User: The target is the cobalamin biosynthesis protein CbiX from Roseovarius, possibly one domain of it.
Target sequence: MCSTRSPSPNAPATKRSAIIVSHGQPSDPDPAEAALARQAPELPGWFVQTATLAKRGSLESALSRAGAAPVIYPMFMTDGWFVRSALRDRLRDVKAPVVLPPLGVDPGLPDVALQALAAELDRQGWSAGETTLLVTAHGSGRSRNSARDTQRFVERLGERAPFAELRIGYVEEPPHLGEAAALCPRQSICLPFFAADGGHVQEDIPQALQATGFAGPCMAPVGLLPGIGRLMARAIAGAPVAGE
Starting binder, a 94-residue minibinder: MYERKEIEVNGKKLLAVKFTFRASEEDAFFEEIDDVMEEISEEENYDALAGMPPEVDEDGYATWTFYLKSKSDNNMYVVDDDGTITLLDEDDEE

Predicted structure:
């Protein structure tokens, strides 16, 4: 029996479509799908969907519902092969897609992070000028893409707020998490430059912080901070109309 | 960890790149895929063609296979659910 499930309806003819895309989780795709869907913003005039690369058919189903000229927001921390090649291949039969810069290079991300950092500083009774910020990220042993984008984000934070020190610790390259954390004074905050709660955020980072005696708070990964939905909505709403 | 293998479909050379990881290491997996695939694509002149959905076995190992074609290869391919790759006939192409 061919069952017609009624998931999300097709985009109304009068609305533009957007799809927020993340990697998902190969090992456990359905909870990752649900978590991403909960992050989708309400945006008047737009039909907004979410999809992951890891779940069979997820992106293709969203594209089918979106129709022509979808705006694609990649929830990736690095502007690399997944954005420039893999995602574009999945879009090759789509009429006039508009692919936005990924989350990690979104120019508004530093402001979202600073709002969350300001709230944390207030909770601690600290000033930024007396606080060290440790940004943790993936890094890479092969390419500079991850470090480049992480460093750009940290530079933009430093331009906006006078932290006593800004440090970076990487999973995959020096300075590694433990090295960077060991150099942080007691008045430090850890900010994970990650799109979601993955194994690094839930295990590797906390383990490195504990092993080195890092005394300060560790924040949620940037992709889960308050204001991310509004950030994505703003980027989507500002997207060029296909054909301009 | 990854393996690569040249495959042939109707006389055309494709490249399969298979990544294997423990599910607990998924974060490193995405970054490793990105780095490896960018290196192959740029240095060996390949374009992305398709990717299989990842599979996870009962021991907690996941695999994710990606297929590439030469940048000079203008043919279209379909990758079926079982991993079978078919070159689309130009007479039947839409």
């Amino acid at each position: 029996m061919c069952s017609t499930r009624s998931p999300s309806p097709n985009a109304p003819a009068t609305k533009r479509s957007a799809i927020i895309v993340s990697h998902g989780q190969p090992s456990d795709p359905d909870p990752a799908e649900a978590a991403l869907a909960r992050q989708a913003p309400e945006l008047p005039g737009w039909f907004v969907q979410t999809a992951t690369l890891a779940k069979r058919g997820s992106l293709e189903s969203a594209l089918s519902r979106a129709g022509a000229a979808p705006v694609i927001y990649p929830m990736f921390m690095t502007d690399g092969w997944f954005v420039r090649s893999a995602l574009r291949d999945r879009l090759r039969d789509v009429k006039a897609p508009v692919v936005l810069p990924p989350l990690g290079v979104d120019p508004g991300l530093p402001d979202v992070a600073l709002q969350a950092l300001a709230a944390e500083l207030d909770r601690q009774g600290w000033s930024a000028g007396e606080t060290t910020l440790l940004v943790t990220a993936h890094g890479s042993g092969r390419s500079r893409n991850s470090a480049r984008d992480t460093q750009r984000f940290v530079e933009r934070l430093g331009e906006r707020a006078p932290f006593a020190e800004l440090r970076i610790g990487y999973v995959e390259e020096p300075p590694h998490l433990g090295e960077a954390a060991a150099l942080c004074p007691r008045q430090s905050i850890c900010l994970p430059f990650f799109a979601a709660d993955g194994g690094h955020v839930q295990e590797d980072i906390p383990q490195a912080l504990q092993a080195t005696g890092f005394a300060g708070p560790c924040m949620a990964p940037v992709g889960l901070l308050p204001g991310i939905g509004r950030l994505m909505a703003r980027a989507i709403a500002g997207a060029p109309v296909a054909g301009e | 960890m990854y393996e690569r293998k040249e495959i042939e479909v109707n006389g055309k050379k494709l490249l399969a790149v298979k990544f294997t990881f423990r599910a607990s290491e998924e974060d490193a997996f995405f970054e490793e895929i990105d780095d490896v695939m960018e290196e192959i694509s740029e240095e060996e002149n390949y374009d992305a063609l398709a990717g299989m959905p990842p599979e996870v076995d009962e021991d907690g190992y996941a695999t994710w296979t990606f297929y590439l074609k030469s940048k000079s290869d203008n043919n279209m391919y379909v990758v079926d659910d079982d991993g079978t790759i078919t070159l689309l006939d130009e007479d039947d192409e839409e």
The structures and the binding outcomes discussed here are all computed: they are predictions from a model, presumably reasonable guesses, and none has been measured in a laboratory.
The first mutant puts lysine in place of Ala28, in the binder's first helix, and glutamate in place of Tyr77, in its last strand. Ala28 rests against the target's His200 and hydrogen-bonds to it through its own backbone; Tyr77 only grazes the target's Arg92. In a hypothetical where the parent acquires both edits, which direction would binding move?

Expert: Probably nowhere; it stays about flat, so the parent is unchanged. Lys28 reaches the target's Glu203 and Asp204 and forms salt bridges, as a positive side chain can near two acids. Elsewhere, though, the binder's Asp27 loses its contact with His200, and its Asp81 loses a salt bridge with the target's Arg56. Glu77 touches nothing. Gains and losses may roughly cancel.

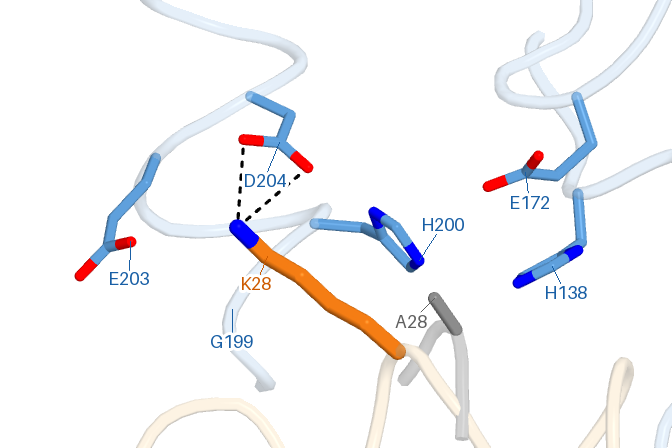
Close-up of lysine in place of Ala28, with the old side chain in gray, the new one in orange and target residues including Glu203, Asp204 and His200 in blue. Each close-up shows one of several predicted models, with close polar atoms joined by dashes; a bond that most other predictions lack is treated as absent in the text.

User: The next mutant has phenylalanine in place of Ile33, valine in place of Met37 and valine in place of Ala50. In the first helix, Ile33 lies against the target's Trp81 and Phe82, and Met37 against Trp81. Ala50, in the third strand, is just within reach of Asp89. Would you expect these edits to loosen the binder's hold on the target?

Expert: Yes, the predicted hold loosens greatly, and the parent stays. Phe33 keeps Phe82 but loses Trp81, while Val37 still meets Trp81. Nearby, the binder's Asp27 drops its hydrogen bonds to the backbone of Gly199 and His200, and Asp35 drops one to Ser143. Those lost polar contacts may explain much of the fall, but the three edits can't be separated.

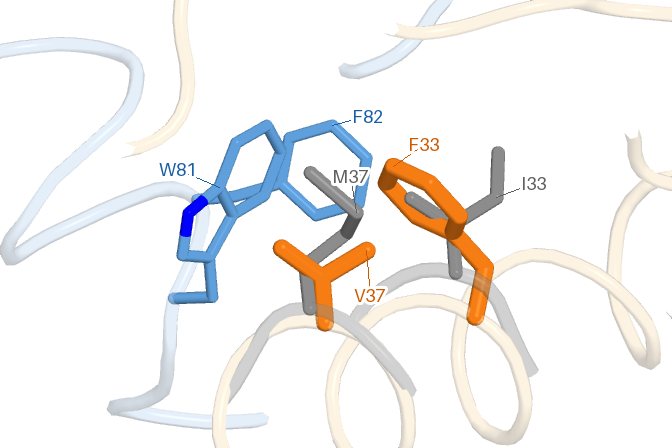
Close-up of phenylalanine in place of Ile33 and valine in place of Met37, beside the target's Trp81 and Phe82.

User: Now isoleucine replaces Val36, leucine replaces Met37 and glutamine replaces Glu38, all in the first helix. Val36 sits on the target's Arg142 and Met37 on Trp81. Glu38 forms a salt bridge with Arg84 and a hydrogen bond with Asn145. Does this mutant have better affinity for the target than the parent has?

Expert: No, poorer predicted affinity, so the parent stays. Ile36 and Leu37 keep their predecessors' contacts. Gln38 turns to Trp81 instead, resting on it and hydrogen-bonding to its backbone. The likely reason is charge: neutral glutamine can't replace glutamate's salt bridge with Arg84.

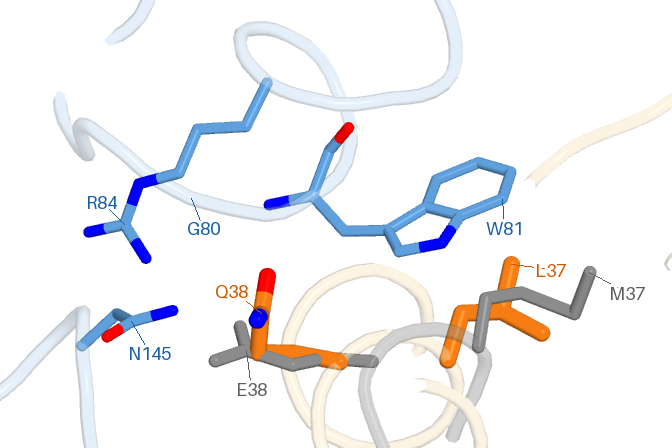
Close-up of glutamine in place of Glu38 and leucine in place of Met37, with the target's Trp81, Arg84 and Asn145.

User: What about valine in place of that same Glu38, together with proline in place of Ser41? Ser41, near the end of the helix, hydrogen-bonds to the target's Trp81. How is binding expected to shift, if at all?

Expert: It is predicted to shift sharply downward, and the parent stays. Val38 touches only Trp81, and Pro41 has no lasting contact. Valine has neither charge nor polarity to offer Arg84 and Asn145, which probably hurts. Proline also tends to fit poorly within a helix, so the blame can't be assigned to one edit.

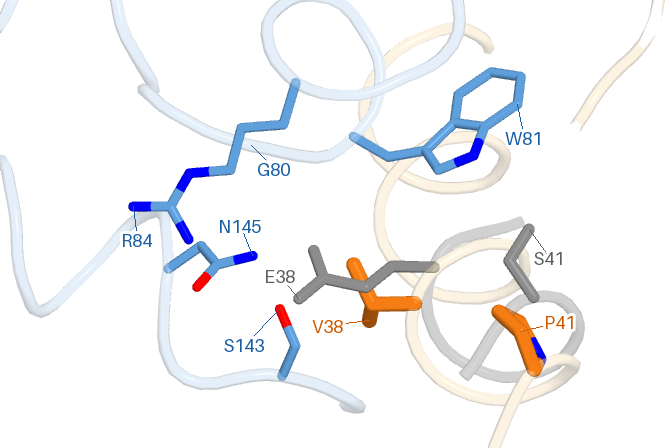
Close-up of valine in place of Glu38 and proline in place of Ser41, with the target's Trp81, Arg84 and Asn145.

User: Next, serine replaces Ala28 and leucine replaces Phe30. Ala28 has its backbone hydrogen bond and contact with His200, while Phe30 lies against the target's His23 and Pro26. After these edits, how well does the binder bind?

Expert: Probably better than before, so both edits are carried forward into a new parent. Ser28 hydrogen-bonds to the target's Glu172 and His200, and Leu30 keeps both of Phe30's contacts with a smaller, still greasy side chain. The binder's Glu26 gains a hydrogen bond to Gln25 but loses contact with Pro26 and Ser27. The small polar serine may be what helps, though neither edit is tested alone.

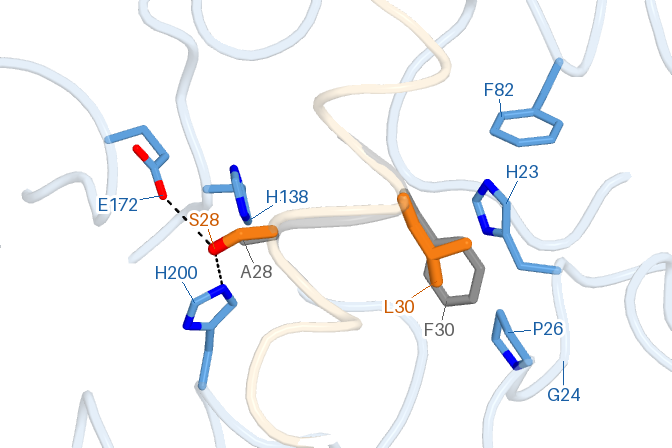
Close-up of leucine in place of Phe30 and serine in place of Ala28, with the target's His23, Pro26, Glu172 and His200.

User: Starting from that parent, lysine replaces Ala23, glutamate replaces Asp27 and tryptophan replaces Tyr77. At the start of the helix, Ala23 scarcely meets the target's Ser27. Asp27 touches Gly198 and His200 and hydrogen-bonds to the backbone of Gly199. Tyr77 still only skims Arg92. Which direction would binding move?

Expert: Upward, most likely, and all three edits join the parent. Lys23 settles against Ser27 and forms a salt bridge with the target's Asp28, a natural match of opposite charges. Glu27 keeps Asp27's contacts and adds a hydrogen bond to the backbone of His200. Trp77 has no steady contact, so the contacts don't show what it contributes, if anything.

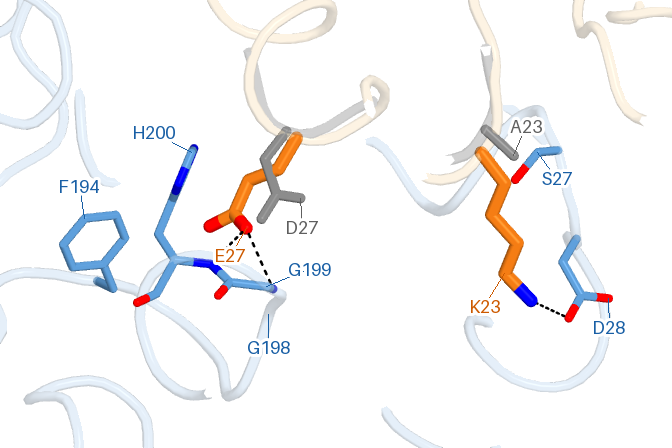
Close-up of glutamate in place of Asp27 and lysine in place of Ala23, with the target's Asp28, Gly198, Gly199 and His200.

User: Here aspartate replaces Glu26, aspartate replaces Glu32 and threonine replaces Ala48. Glu26 hydrogen-bonds to Gln25 and Ser27 of the target and also touches Pro26. Glu32, in the same helix, hardly meets Arg142; Ala48, in the third strand, rests on Ser85 and Asp89. Would you expect the hold to loosen?

Expert: Yes, it is expected to loosen, and the parent stays. Asp26 keeps its bonds to Ser27 but loses the one to Gln25, plausibly because its side chain is shorter. Asp32 gains a salt bridge with Arg142, and Thr48 a hydrogen bond to Trp81, yet neither rescues the mutant. The binder's Ser28 also loses Glu172, and its Ser41 loses Trp81.

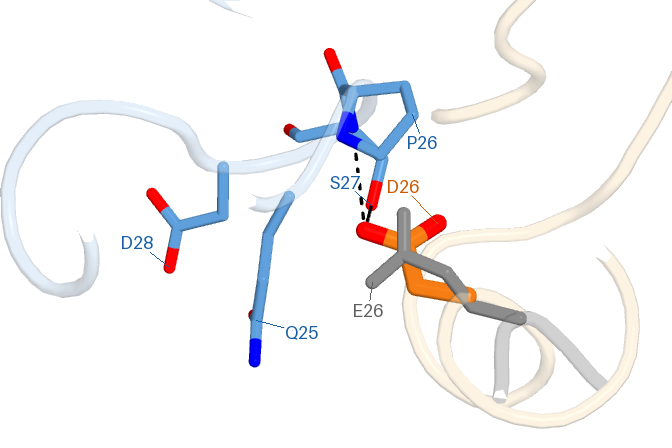
Close-up of aspartate in place of Glu26, with the target's Gln25, Pro26, Ser27 and Asp28.

User: Consider serine in place of Asp35, isoleucine in place of Ala48 and methionine in place of Phe66. Asp35, in the helix, hydrogen-bonds to the target's Ser140 and Ser143 and lies along Arg142. Ala48 touches Ser85 and Asp89, and Phe66, in the fifth strand, covers Trp81 and Phe82. Does this mutant have better affinity than the parent?

Expert: No, much poorer affinity is predicted; the parent stays. Ser35 keeps only Arg142, Ile48 trades Ser85 for Trp81, and Met66 keeps Trp81 but loses Phe82. Losing both of Asp35's hydrogen bonds is a likely contributor, but the edits come as a set.

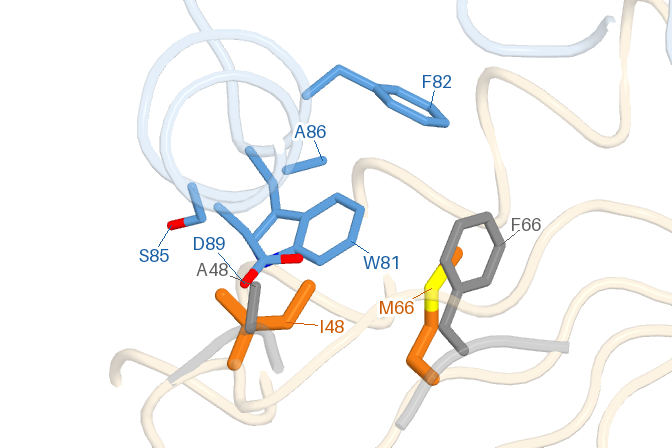
Close-up of isoleucine in place of Ala48 and methionine in place of Phe66, with the target's Trp81, Phe82, Ser85 and Asp89.

User: Glycine now replaces Asp34 and aspartate replaces Glu39, both in the helix. Asp34 nestles against Gly80, Trp81 and Phe82 of the target and hydrogen-bonds to the backbone of the last two. Glu39 forms a salt bridge with Arg142. How does binding shift, if at all?

Expert: It is predicted to shift far downward, leaving the parent in place. Asp39 keeps the salt bridge, but Gly34 barely meets Trp81 and Phe82. With no side chain, glycine can't make Asp34's hydrogen bonds, which is the likeliest reason.

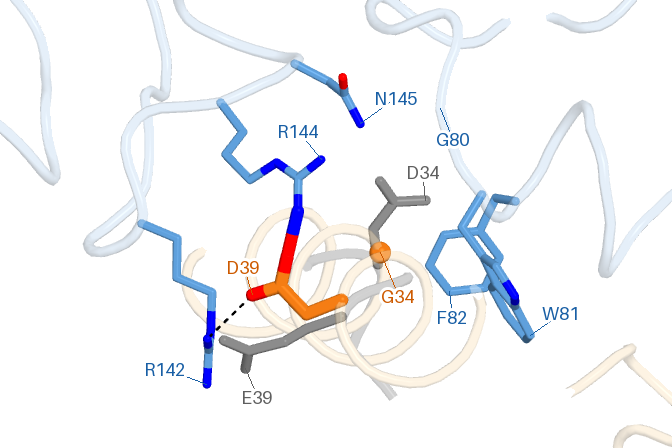
Close-up of glycine in place of Asp34 and aspartate in place of Glu39, with the target's Trp81, Phe82 and Arg142.

User: Aspartate in place of Glu26 returns, this time with serine in place of Asn75, a loop residue that has no steady target contact. After these edits, how well does the binder bind?

Expert: Probably less well than before, so the parent stays. Asp26 again holds Ser27 and again loses Gln25, and the binder's Ser28 again loses its hydrogen bond to Glu172. Ser75 touches nothing, just like Asn75. This makes the shorter acid at position 26 the likelier culprit, though it is still not tested alone.

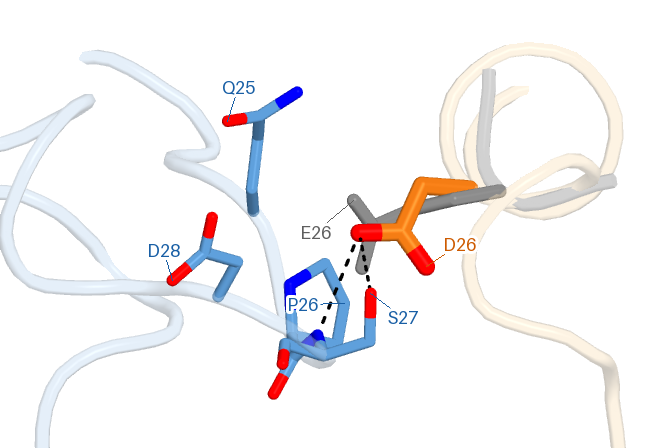
Close-up of aspartate in place of Glu26, in the mutant that also changes Asn75, with the target's Gln25, Pro26, Ser27 and Asp28.

User: Suppose serine replaces Glu26 and tryptophan replaces Asp34, giving up the side chains already described at both positions. Which direction would binding move?

Expert: Downward, most likely, and by a lot; the parent stays. The model doesn't settle on a reliable placement for this mutant, so there are no new contacts to interpret. One plausible reason is that tryptophan is far bulkier than Asp34 and lacks its charge, but Ser26 could contribute too.

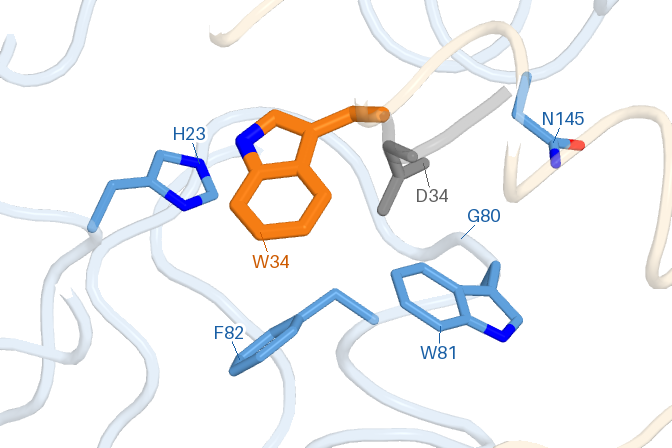
Close-up of tryptophan in place of Asp34, with the target's Gly80, Trp81 and Phe82.

User: Another mutant has arginine in place of Glu27 and valine in place of Ile33. Glu27 touches Gly198 and His200 and hydrogen-bonds to the backbone of Gly199 and His200. In this parent, Ile33 rests on Phe82. Would these edits loosen the hold?

Expert: Yes, a large loosening is predicted, and the parent stays. Arg27 still touches Gly198 and His200, but its hydrogen bond moves to the backbone of Asp197. Val33 keeps Phe82. Reversing the charge at position 27 probably costs the original hydrogen bonds, though the smaller Val33 may also matter.

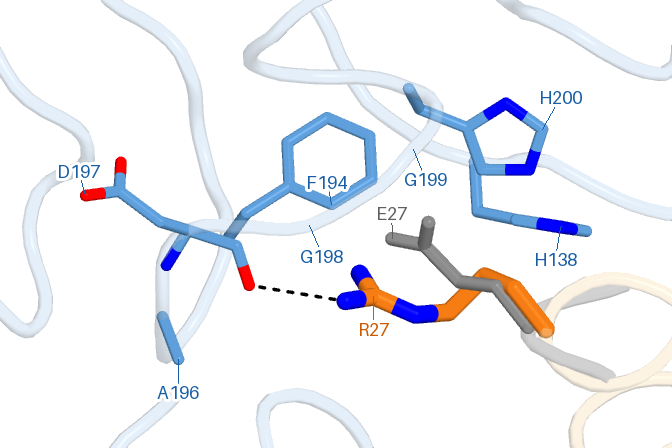
Close-up of arginine in place of Glu27, with the target's Asp197, Gly198, Gly199 and His200.

User: Try valine in place of Lys23, glutamine in place of Glu26 and arginine in place of Glu32. Lys23 has its salt bridge with Asp28 and contact with Ser27, Glu26 its bonds to Gln25 and Ser27, and Glu32 little more than a brush with Arg142. Is affinity better than the parent's?

Expert: No, far poorer by prediction, and the parent stays. Val23 still touches Ser27 but, being uncharged, can't keep the salt bridge. Gln26 holds Ser27 but loses Gln25 and Pro26, and Arg32 only grazes Glu172. Contacts from the binder's Leu30, Ala62 and Trp64 thin out too, so no one edit can be singled out.

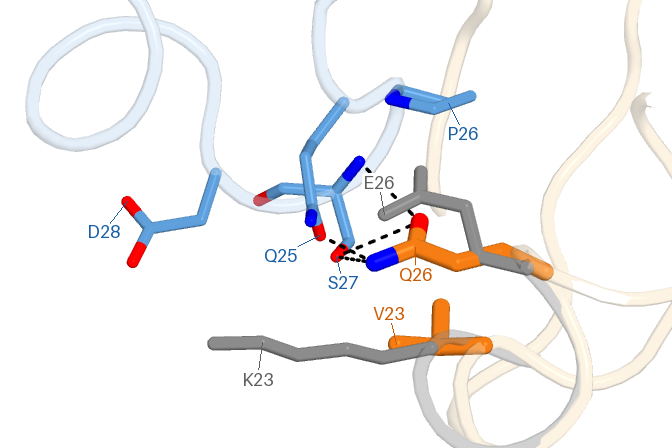
Close-up of glutamine in place of Glu26 and valine in place of Lys23, with the target's Gln25, Pro26, Ser27 and Asp28.

User: Now tyrosine replaces Val36, arginine replaces Leu49 and methionine replaces Phe66. Val36 lies on Arg142, Leu49 in the third strand hydrogen-bonds to Arg92 through its backbone, and Phe66 covers Trp81 and Phe82. How would binding shift?

Expert: Sharply downward, as predicted, so the parent stays. Tyr36 keeps Arg142, and Arg49 gains a salt bridge with Asp89 but loses the backbone bond to Arg92. Met66 again loses Phe82, perhaps because it lacks phenylalanine's flat aromatic ring. The binder's Ala48 and Ser41 also lose contacts, so the blame can't be pinned on a single edit.

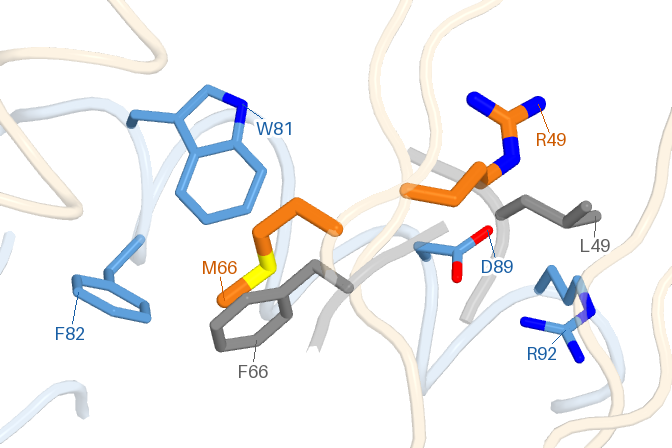
Close-up of arginine in place of Leu49 and methionine in place of Phe66, with the target's Trp81, Phe82, Asp89 and Arg92.

User: And glutamine in place of Ser28, with phenylalanine in place of Asp34? Ser28 hydrogen-bonds to Glu172, and Asp34 holds the backbone of Trp81 and Phe82. How well does this mutant bind?

Expert: Probably much less well than before; the parent stays. Again the model gives no trustworthy placement, so the contacts can't explain the result. Phenylalanine's lack of charge at position 34 is a reasonable suspect, but Gln28 could contribute.

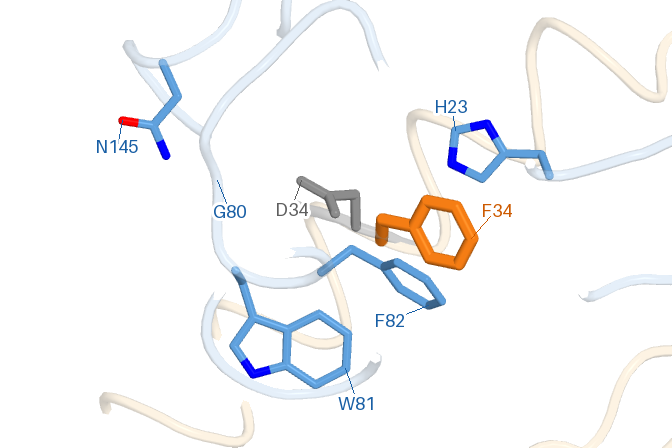
Close-up of phenylalanine in place of Asp34, with the target's Gly80, Trp81 and Phe82.

User: Which design is best overall, then?

Expert: The parent that carries Lys23, Glu27, Ser28, Leu30 and Trp77, which is predicted to bind better than the starting design.
Best design: MYERKEIEVNGKKLLAVKFTFRKSEEESFLEEIDDVMEEISEEENYDALAGMPPEVDEDGYATWTFYLKSKSDNNMWVVDDDGTITLLDEDDEE

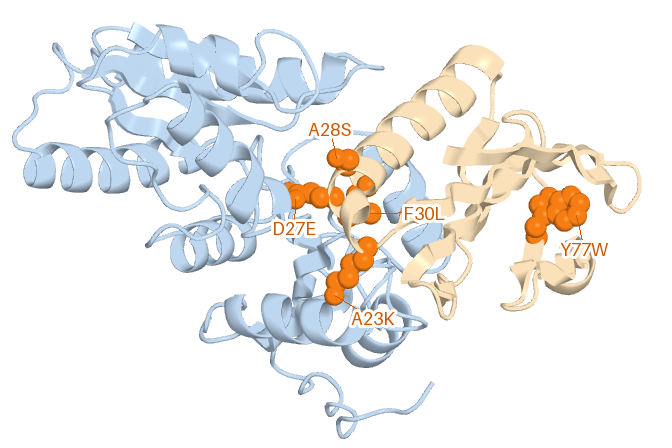
The whole final complex, with the target in pale blue, the binder in pale orange and the side chains that differ from the start as orange spheres.

User: What does this target want from a binder?

Expert: The predictions favor a first helix lined with acids. Asp34 looks central: glycine, tryptophan and phenylalanine there all come with large predicted losses, though always beside another edit. Glu38 suits Arg84 and Asn145, and neither glutamine nor valine appears to serve as well. Glu26 seems to need both its length and its charge, since mutants with aspartate, glutamine or serine are all predicted to fall. At position 27 an acid is favored over arginine, and Asp35 is best kept for Ser140 and Ser143.

Around these acids, the predictions favor lysine at 23 to meet Asp28, small polar serine at 28, and leucine at 30 against His23 and Pro26. These arrive in groups, so their separate shares are unknown. Greasy Ile33, Met37 and Phe66 cover Trp81 and Phe82, and every mutant that changes them is predicted to be worse, always with other edits present. What to avoid is stripping charge from the helix's acids, putting bulk at position 34, or counting on one new salt bridge to repay contacts lost elsewhere.